The surface this binder covers is a greasy patch with a polar and acidic rim. It belongs to the Phage-Barnase-EndoU-ColicinE5/D-RelE like nuclease 2 domain-containing protein from Candidatus Roizmanbacteria, and the binder is a nanobody. Every structure here is a model, and every outcome is a computed change in binding, not one measured at the bench.

Target sequence: MSHQTFKSRSDVPIRLTSERLAHILENHQEMMSYVFELEVIIRDPDYIIEGKQQERISLREYKNYYLVVIYKEDQNTKDGFIITAFKTTNIQYYSRKNILWKKI

Starting binder sequence: EVQLVESGGGVVQPGGSLRLSCVASRITVSKTMMAWYRQTPGNQRDWLATILWDGITFYADSVKGRFTVSRDNAKNTVYLQMNSLRPEDTALYYCRDGSGGYWGQGTLVTVSS

The two are predicted to dock like this:
């Protein structure tokens, strides 16, 4: 098996290949200890923000930081994939984007 | 319900080696990512190593070159080979599955002279 899928909140399978994950970790080494959180960020985010070119930005809030996954999904084809992921404390950068969904 | 059972812990001298095992049930270790963590009293669990569904591995800097994660798909078992053990490696060691985030009960490793 060359990939794993995670269901988005829209029930769309979002693909993650080992090659994509390796590229994410090369660029965001802080994510090495959070790989197991990618599933919950996609399935049960605190916020989903609109990104460029139909990208979706899922954020999950933790004590002193946020974990972010950027992905694409297409509800017509029921297909999607993870673009990147990282840890951040700078929520205000993302506050300028359209919030597509927020957990109460 | 997924069950993960760690074993192989014990008391070793500095410089020694141990191999930990994590036997999984109700999950297939070759179809998910699996990881090893360790914990000392009063602290959070520290990530050590991950093995992906296709066998690619990642390691924390503190154990890179000394610890090796592997698996035996036929036995549905993940291993942690620990070499060149140091007193600071003394901890309760856990495995974790990536699909549901389940933890085992842990196996104790004590490194002391």
């Amino acid at each position: 098996m060359s990939h794993q899928t995670f269901k988005s909140r829209s029930d769309v399978p979002i693909r993650l290949t080992s090659e994509r994950l390796a590229h994410i970790l090369e660029n965001h080494q802080e994510m090495m200890s959070y790989v197991f959180e990618l599933e919950v960020i996609i399935r049960d985010p605190d916020y989903i923000i609109e990104g460029k070119q139909q990208e979706r930005i899922s954020l999950r809030e933790y004590k002193n930081y946020y974990l972010v996954v950027i992905y694409k999904e297409d509800q017509n084809t029921k297909d999607g994939f993870i673009i990147t992921a990282f840890k951040t404390t700078n929520i205000q950068y993302y506050s300028r984007k359209n919030i597509l969904w927020k957990k109460i | 319900e997924v069950q993960l059972v760690e074993s192989g812990g014990g008391v070793v001298q500095p410089g020694g080696s141990l191999r930990l095992s994590c036997v999984a049930s109700r999950i297939t270790v070759s179809k998910t990512m699996m990881a090893w963590y360790r914990q000392t009293p009063g602290n959070q669990r520290d990530w050590l190593a991950t093995i992906l569904w296709d066998g690619i591995t990642f390691y924390a800097d503190s154990v890179k070159g000394r610890f090796t994660v592997s698996r035996d798909n036929a036995k549905n078992t993940v291993y942690l080979q620990m070499n060149s053990l140091r007193p600071e490696d003394t901890a309760l060691y856990y495995c974790r599955d990536g699909s549901g985030g389940y933890w085992g009960q842990g196996t104790l490793v004590t490194v002391s002279s």

Residues are numbered sequentially along each chain. On the target, helices supply Leu21, Ala22, Leu25, Met32, Val35 and Phe36, with Glu37 and Glu39 adding negative charge. Strands bring Gln4, Phe6, Leu16 and Thr17.

The starting binder meets this surface mostly with CDR2. Its Leu52 packs against the target's Ser18 and Leu21, its Trp53 spreads from Ser2 to Ser18, its Asp54 hydrogen-bonds to Ser18, and its Phe58 covers Leu25. In CDR1, Met33 and Ala35 lean on Phe36, and Met33 also touches Val35. Framework Trp47 packs on Met32 and Ser33. In CDR3, Arg96 stacks on Phe36 and forms a salt bridge with Glu37.

## Trial 1: D54V/F58L

Q: What happens when two CDR2 residues change, the acidic Asp54 to Val and the aromatic Phe58 to Leu?

A: The pair is predicted to be severely damaging, so the starting design remains the baseline. Asp54 had a hydrogen bond to the target's Ser18, and Phe58 packed on Leu25. The model finds no reliable placement for the variant, so its new contacts can't be read. Val cannot replace Asp's hydrogen bond, which may contribute, but the two substitutions are not separated.

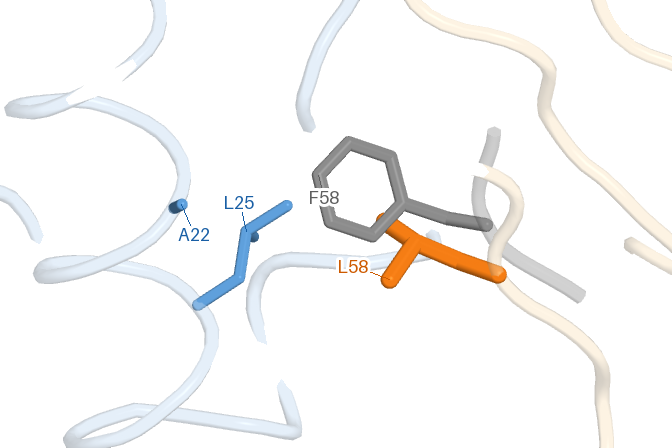
F58L in close-up, with the old side chain in gray, the new one in orange and the target's Ala22 and Leu25 in blue. In every panel, a dashed line is a polar contact in that particular model; the description keeps to bonds found in a majority of the models.

## Trial 2: M33I/S99W

Q: Now CDR1 and CDR3 change together. What do a branched Ile at 33 and a large aromatic Trp at 99 do?

A: The variant comes out ahead in the prediction and becomes the new baseline. Ile33 keeps Met33's packing on the target's Val35 and Phe36. Ser99 only grazed Gln4 and Glu39, whereas Trp99 hydrogen-bonds to Gln4 and packs on Gln4, Phe6, Val35, Phe36 and Glu39. The backbone of Lys31 also gains a hydrogen bond to Gln4, while Arg96 loses its salt bridge with Glu37. Trp's broad aromatic surface probably suits this greasy patch, though Ile33 may share the credit.

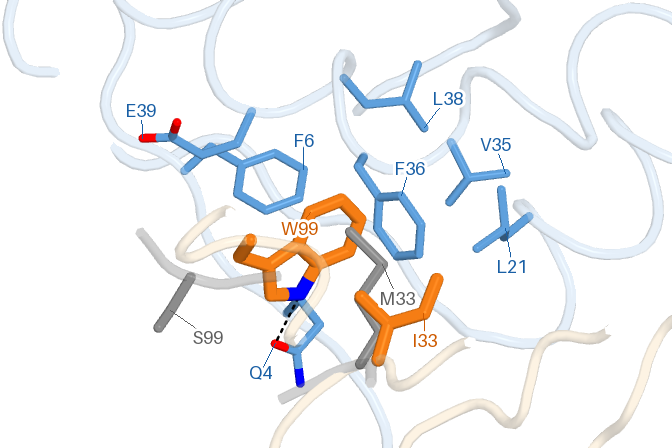
S99W and M33I beside the target's Gln4, Phe6, Leu21, Val35, Phe36, Leu38 and Glu39.

## Trial 3: G98F/W99E

Q: Can the aromatic group move one place along CDR3, with Phe at 98 and an acidic Glu at 99?

A: A large predicted loss follows, and the baseline stands. Phe98 does gain packing on the target's Gln4, Phe6 and Phe36, where Gly98 merely neared Phe36. Glu99, however, keeps only a marginal approach to Gln4 in place of all Trp99's contacts. A charged side chain is likely a poor match for a greasy surface that also has acidic neighbors.

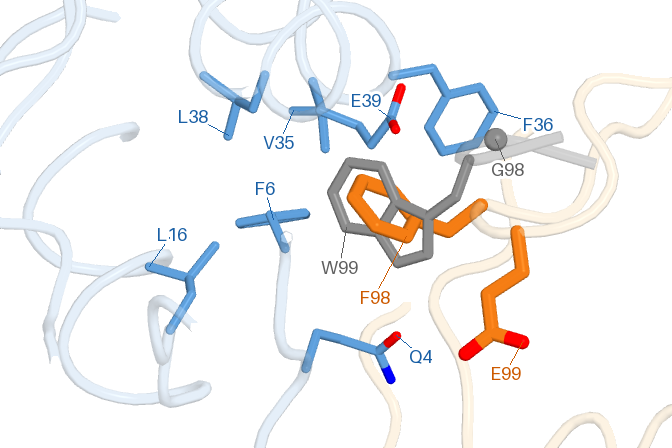
W99E and G98F beside the target's Gln4, Phe6, Leu16, Val35, Phe36, Leu38 and Glu39.

## Trial 4: L52Y/W53L

Q: Back in CDR2, what if the aromatic ring shifts from 53 to 52?

A: The modelled interface deteriorates sharply, so this pair is not carried forward. Tyr52 looks busy: its side chain hydrogen-bonds to the backbone of the target's Gln4 and Leu16, and it packs on Leu16, Ser18 and Leu21. Leu53 touches only His3 and Gln4, giving up Trp53's packing on Ser2, Thr17, Ser18 and Leu21. Lys31's backbone hydrogen bond to Gln4 goes too. The smaller Leu probably covers too little, but Tyr52 could also be at fault.

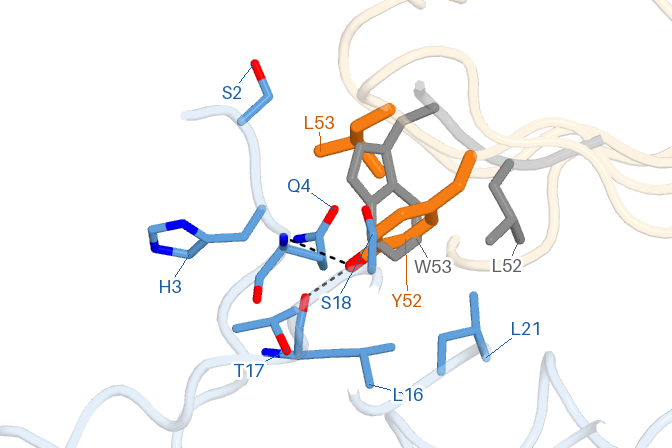
W53L and L52Y beside the target's Ser2, His3, Gln4, Leu16, Thr17, Ser18 and Leu21.

## Trial 5: L52I/Y59K

Q: How much can a gentler CDR2 pair matter, with Leu52 becoming its isomer Ile and Tyr59 becoming a charged Lys?

A: It is expected to hurt, plainly though not drastically, and the baseline is kept. Ile52 still packs on the target's Ser18 and Leu21, and residue 59 stays at the margin near Met32. Elsewhere, Trp53 loses Thr17 and Trp99 loses Phe36. Those small losses point the same way as the result but hardly explain it.

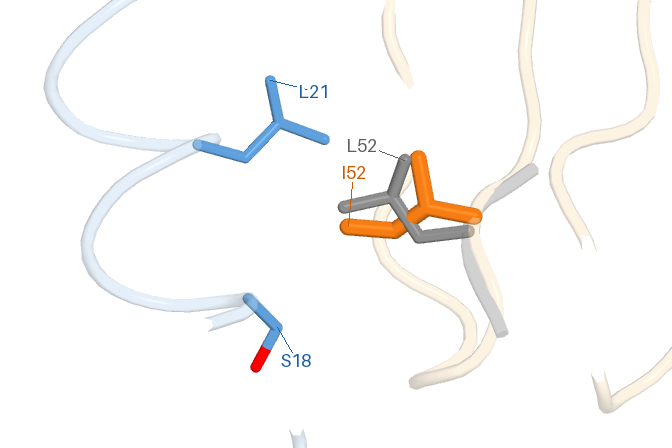
L52I beside the target's Ser18 and Leu21.

## Trial 6: I56S/W99T

Q: What if two hydrophobic residues, Ile56 in CDR2 and Trp99 in CDR3, give way to small hydroxyl-bearing ones?

A: This is another heavy predicted loss, and the baseline does not move. Ile56 only skimmed the target's Ser18, while Trp99 held Gln4, Phe6, Val35, Phe36 and Glu39. With no dependable placement for the variant, the replacements can't be judged by contact. Thr is far smaller than Trp, so lost coverage at 99 is a reasonable suspicion.

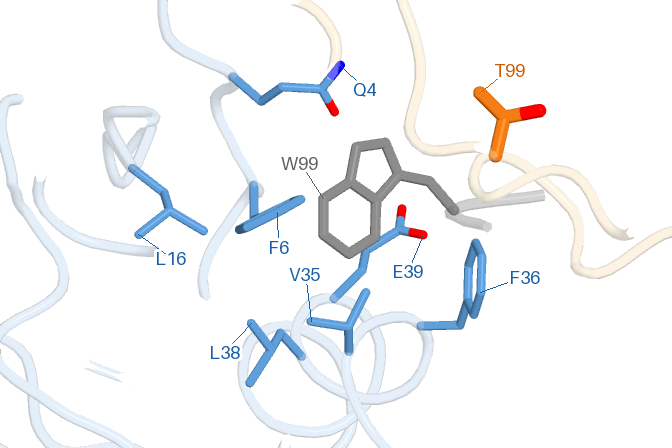
W99T beside the target's Gln4, Phe6, Leu16, Val35, Phe36, Leu38 and Glu39.

## Trial 7: K31T/I56L

Q: What follows when Lys31 in CDR1 loses its charge as Thr, and Ile56 in CDR2 becomes Leu?

A: The pair is predicted to be advantageous and forms the new baseline. Thr31 keeps the backbone hydrogen bond to the target's Gln4, which never depended on the Lys side chain. Leu56 remains peripheral, near Ser18 and now Ala22. Such small changes don't account for the gain, and nothing shows which substitution matters.

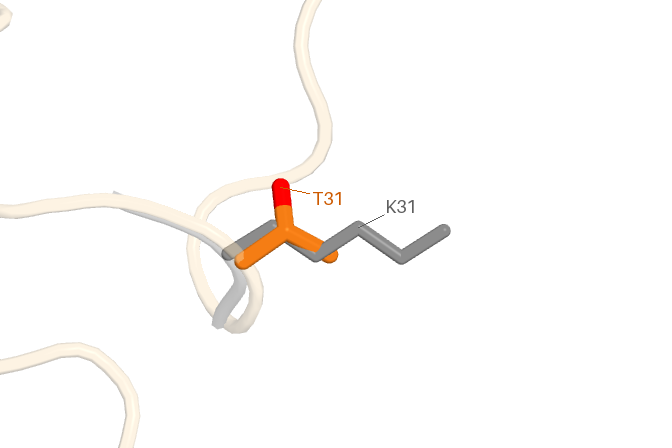
K31T in CDR1, with no target residue close enough to be drawn.

## Trial 8: R96T/W99F

Q: In CDR3, can Thr stand in for the positive Arg96 while Phe stands in for Trp99?

A: No; the prediction falls far behind, and the baseline holds. Arg96 had packed on the target's Phe36 and bridged to Glu37, but Thr96 makes no steady contact. Phe99 still packs on Gln4, Phe6 and Val35, yet loses Phe36, Glu39 and the hydrogen bond to Gln4. Uncharged Thr cannot form the salt bridge, and Phe lacks Trp's polar ring group. Either could contribute. A new backbone hydrogen bond between Gly98 and Phe36 does not rescue the design.

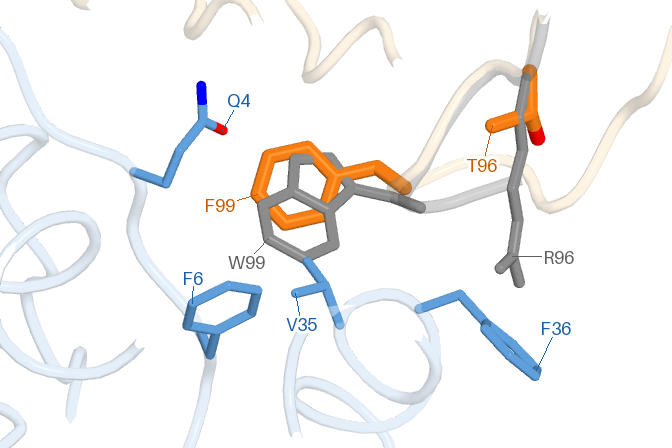
W99F and R96T, with the old binder laid onto the new pose, beside the target's Gln4, Phe6, Val35 and Phe36.

## Trial 9: L52F/W99N

Q: Suppose CDR2 gains an aromatic, Phe52, as CDR3 loses one to the polar Asn99?

A: The pair is expected to hurt badly, leaving the baseline unchanged. Leu52 had packed on the target's Ser18 and Leu21, and Trp99 had its wide set of contacts around Phe6 and Phe36. The variant's placement is too uncertain to interpret. Small, polar Asn probably cannot cover what Trp did, but Phe52 is an equally open question.

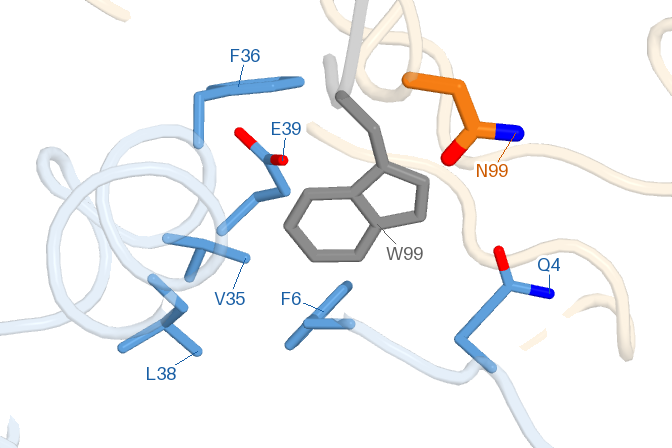
W99N, with the variant laid onto the earlier design's pose, beside the target's Gln4, Phe6, Val35, Phe36, Leu38 and Glu39.

## Trial 10: L52S/L56H

Q: What if two CDR2 leucines turn polar, as Ser52 and His56?

A: A steep predicted loss results, so neither substitution is retained. Ser52 only approaches the target's Leu21, without Leu52's packing there and on Ser18. His56 stays near Ser18 but leaves Ala22. Trp53 and Trp99 both gain packing on Leu16, evidently without compensating. Ser is probably too small and polar to fill Leu52's place.

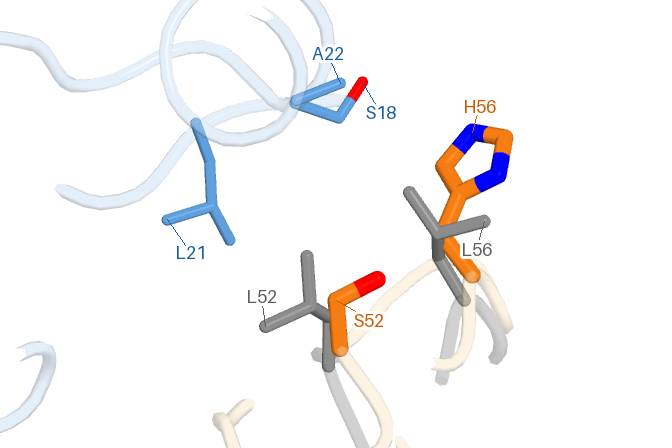
L52S and L56H beside the target's Ser18, Leu21 and Ala22.

## Trial 11: I33Y/D97G

Q: Does a larger, aromatic Tyr33 in CDR1 help, alongside a bare Gly97 in CDR3?

A: The variant comes out behind in the prediction, and the baseline remains. Tyr33 keeps the target's Val35 and Phe36 and adds Leu21. Residue 97 stays just within reach of Phe36, Phe58 gains Met32, and Trp53 loses Thr17. On contacts alone this looks no poorer, so the result is largely unexplained.

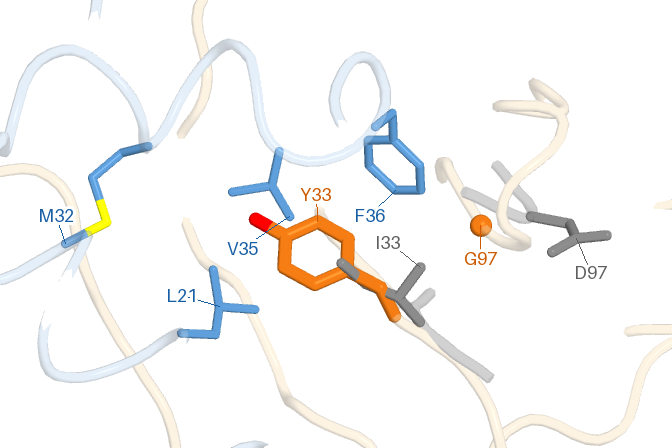
I33Y and D97G beside the target's Leu21, Met32, Val35 and Phe36.

## Trial 12: I33V/F58W

Q: What if CDR1 shrinks slightly, to Val33, while CDR2 grows, to Trp58?

A: This trade brings a predicted loss, and the baseline is unaltered. Val33 keeps the target's Phe36 but no longer packs on Val35, perhaps because it is shorter than Ile. Trp58 retains Ala22 and Leu25 and adds Met32. More aromatic surface at 58 is therefore not enough to make the pair favorable.

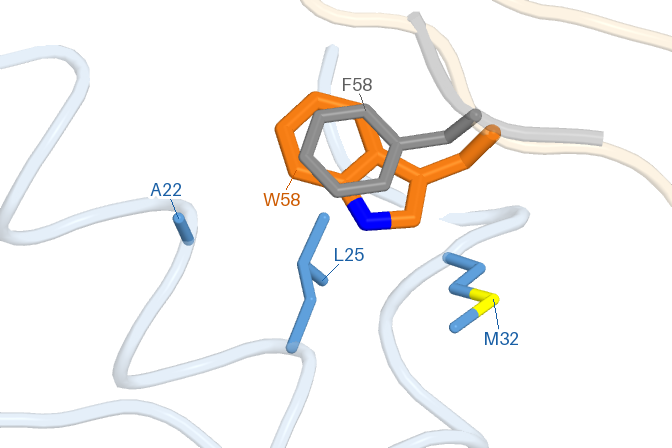
F58W beside the target's Ala22, Leu25 and Met32.

## Trial 13: I33L/F58Y

Q: And two near neighbors in chemistry, Leu33 in CDR1 and Tyr58 in CDR2?

A: They too are predicted to be damaging, to a plain degree, and are left out of the baseline. Leu33 packs on the target's Val35 and Phe36 just as Ile33 did. Tyr58 keeps Leu25 but loses Ala22, and Trp53 loses Thr17. Tyr's added hydroxyl may sit poorly in greasy surroundings, though Leu33 is not cleared.

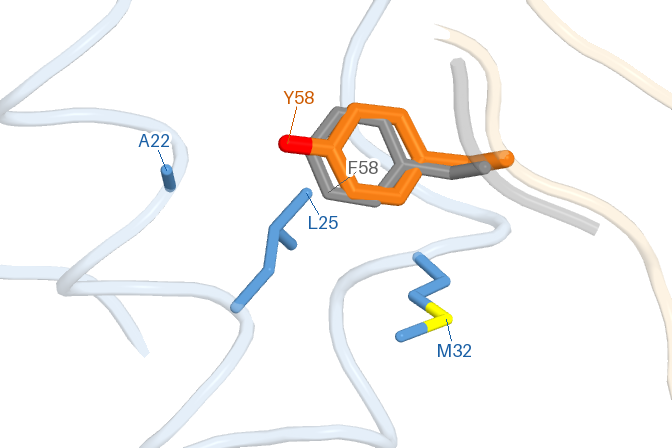
F58Y beside the target's Ala22, Leu25 and Met32.

## Trial 14: F58R/R96K

Q: Can positive charge be redistributed, with Arg at 58 in CDR2 and Lys at 96 in CDR3?

A: The modelled interface worsens greatly, and the baseline survives. Arg58 gains a salt bridge with the target's Glu26 and packs on it and Ala22, but leaves Leu25. Lys96 only nears Met32 and Ser33, losing Phe36 and the bridge to Glu37. The whole pose shifts, and the hydrogen bonds from Thr31's backbone and from Trp99 to Gln4 disappear. One new charge pair seemingly doesn't repay those losses.

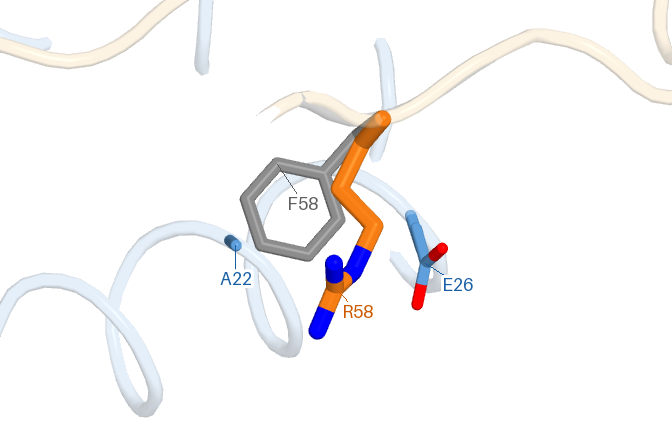
F58R, with the old binder laid onto the new pose, beside the target's Ala22 and Glu26.

## Trial 15: D97F/G100D

Q: In CDR3, what if Asp97 becomes aromatic Phe while Gly100 becomes acidic Asp?

A: A predicted gain makes this the new baseline. Neither residue does much directly: Phe97 stays at the edge of the target's Phe36, as Asp97 did, and position 100 has no steady contact before or after. Instead, Phe58 picks up Met32 and Val35 while releasing Ala22. That shift may help, but the contacts don't show how the substitutions cause it.

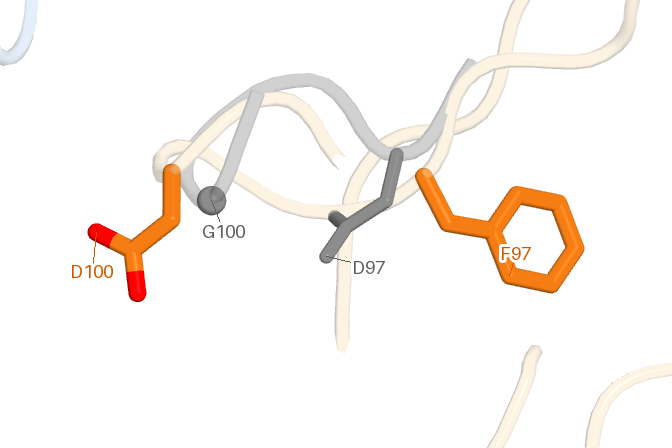
D97F and G100D in CDR3, with no target residue close enough to be drawn.

## Trial 16: F97V/W99H

Q: Will His, a smaller ring that can still hydrogen-bond, serve at 99 when Val replaces Phe97?

A: The prediction drops far below the baseline, which stays. His99 keeps the hydrogen bond to the target's Gln4 and packs on Gln4, Phe6 and Glu39, but loses Val35 and Phe36. Val97 still only nears Phe36, and Phe58 exchanges Val35 for Ala22. His is smaller and more polar than Trp, which probably costs greasy coverage.

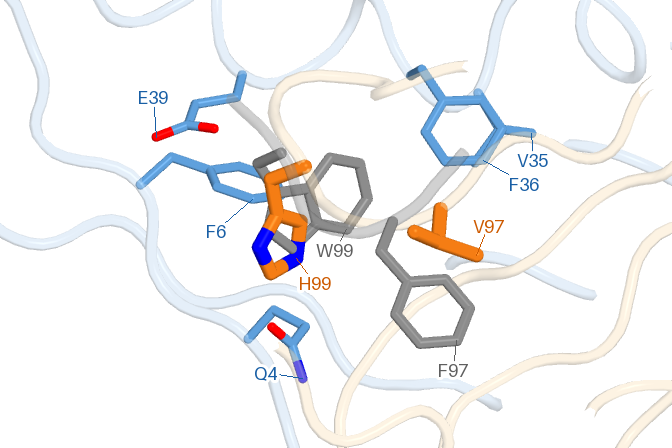
W99H and F97V beside the target's Gln4, Phe6, Val35, Phe36 and Glu39.

## Trial 17: M34L/L56F

Q: What do Leu34 in CDR1 and a bulkier Phe56 in CDR2 change?

A: Almost nothing: the pair is predicted to be tolerated, and the baseline is kept. Residue 34 remains at the fringe of the target's Phe36. Phe56 now packs on Ala22, and Thr32 gains a hydrogen bond to Gln4, but Arg96 loses its salt bridge with Glu37. These gains and losses may roughly cancel.

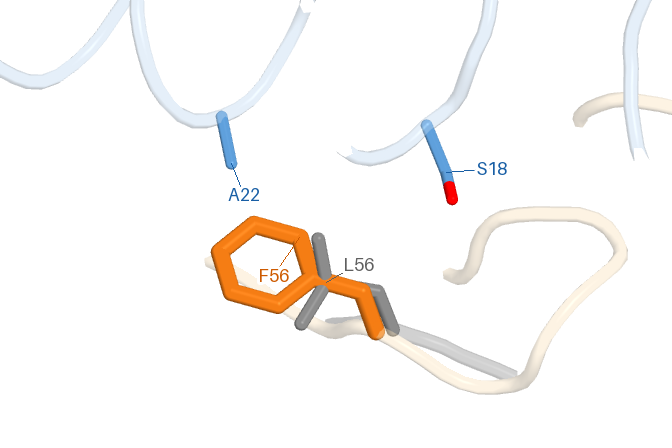
L56F beside the target's Ser18 and Ala22.

## Trial 18: T31D/W99E

Q: Finally, what if acidic residues enter both CDR1, as Asp31, and CDR3, as Glu99?

A: The outcome is a large predicted loss, and the baseline stays put. Asp31 preserves the backbone hydrogen bond to the target's Gln4. Glu99 merely approaches Phe36 and Glu39, losing Trp99's packing and hydrogen bond, while Phe58 gives up Met32 and Val35 for Ala22. Negative charge beside Glu39 is likely unwelcome, as is the loss of aromatic surface.

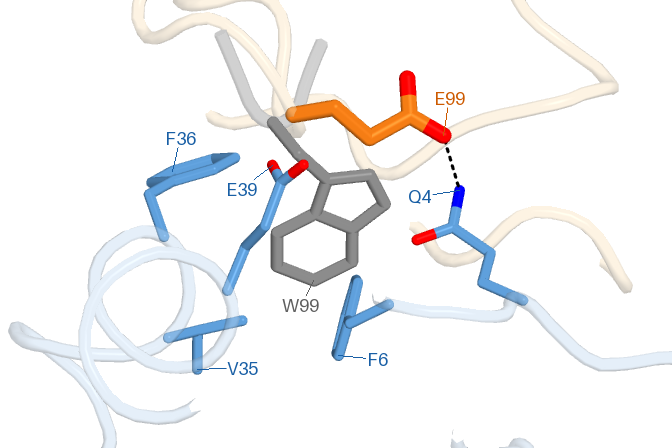
W99E beside the target's Gln4, Phe6, Val35, Phe36 and Glu39.

## The final design

The best design is the baseline set in trial 15, carrying K31T/M33I/I56L/D97F/S99W/G100D. It is predicted to bind far better than the starting design, with a confidently modelled interface.

Final binder sequence: EVQLVESGGGVVQPGGSLRLSCVASRITVSTTIMAWYRQTPGNQRDWLATILWDGLTFYADSVKGRFTVSRDNAKNTVYLQMNSLRPEDTALYYCRFGWDGYWGQGTLVTVSS

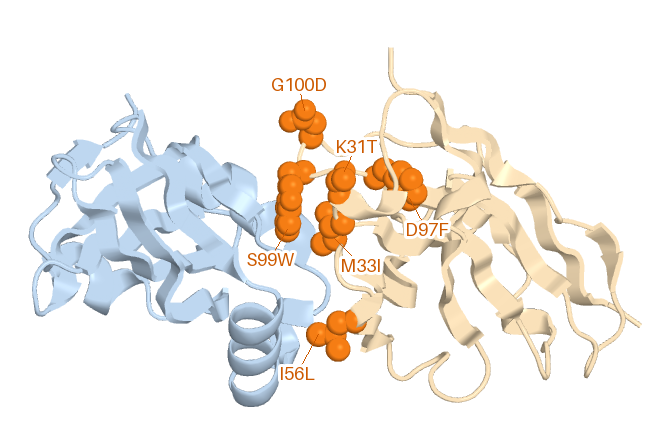
The whole final complex, with the target in pale blue, the binder in pale orange and the side chains that differ from the start as orange spheres.

## What this target wants from a binder

The predictions favor a broad, mostly hydrophobic binder with a few well-placed polar contacts. Position 99 has the most consistent evidence: Trp arrives with a gain, and every pair replacing it with Glu, Thr, Phe, Asn or His falls far behind. It wants a large aromatic that also hydrogen-bonds to the target's Gln4.

In CDR2, position 52 favors Leu, since pairs bringing Tyr, Ile, Phe or Ser all lose. Position 58 favors Phe over Leu, Trp, Tyr or Arg, and Trp53 and Asp54 are best left alone, though each was changed only once. In CDR1, Ile33 does better than pairs with Tyr, Val or Leu. Arg96, facing Phe36 and Glu37, looks worth keeping over Thr or Lys.

The rim is less clear. Thr31, Leu56, Phe97 and Asp100 came in with gains that contacts barely explain, and Phe56 is tolerated alongside Leu34. What to avoid is small, polar or acidic residues at 99, polar ones at 52, and trading the greasy contact at 58 for charge. Because every trial changed two residues, these remain leanings rather than isolated effects.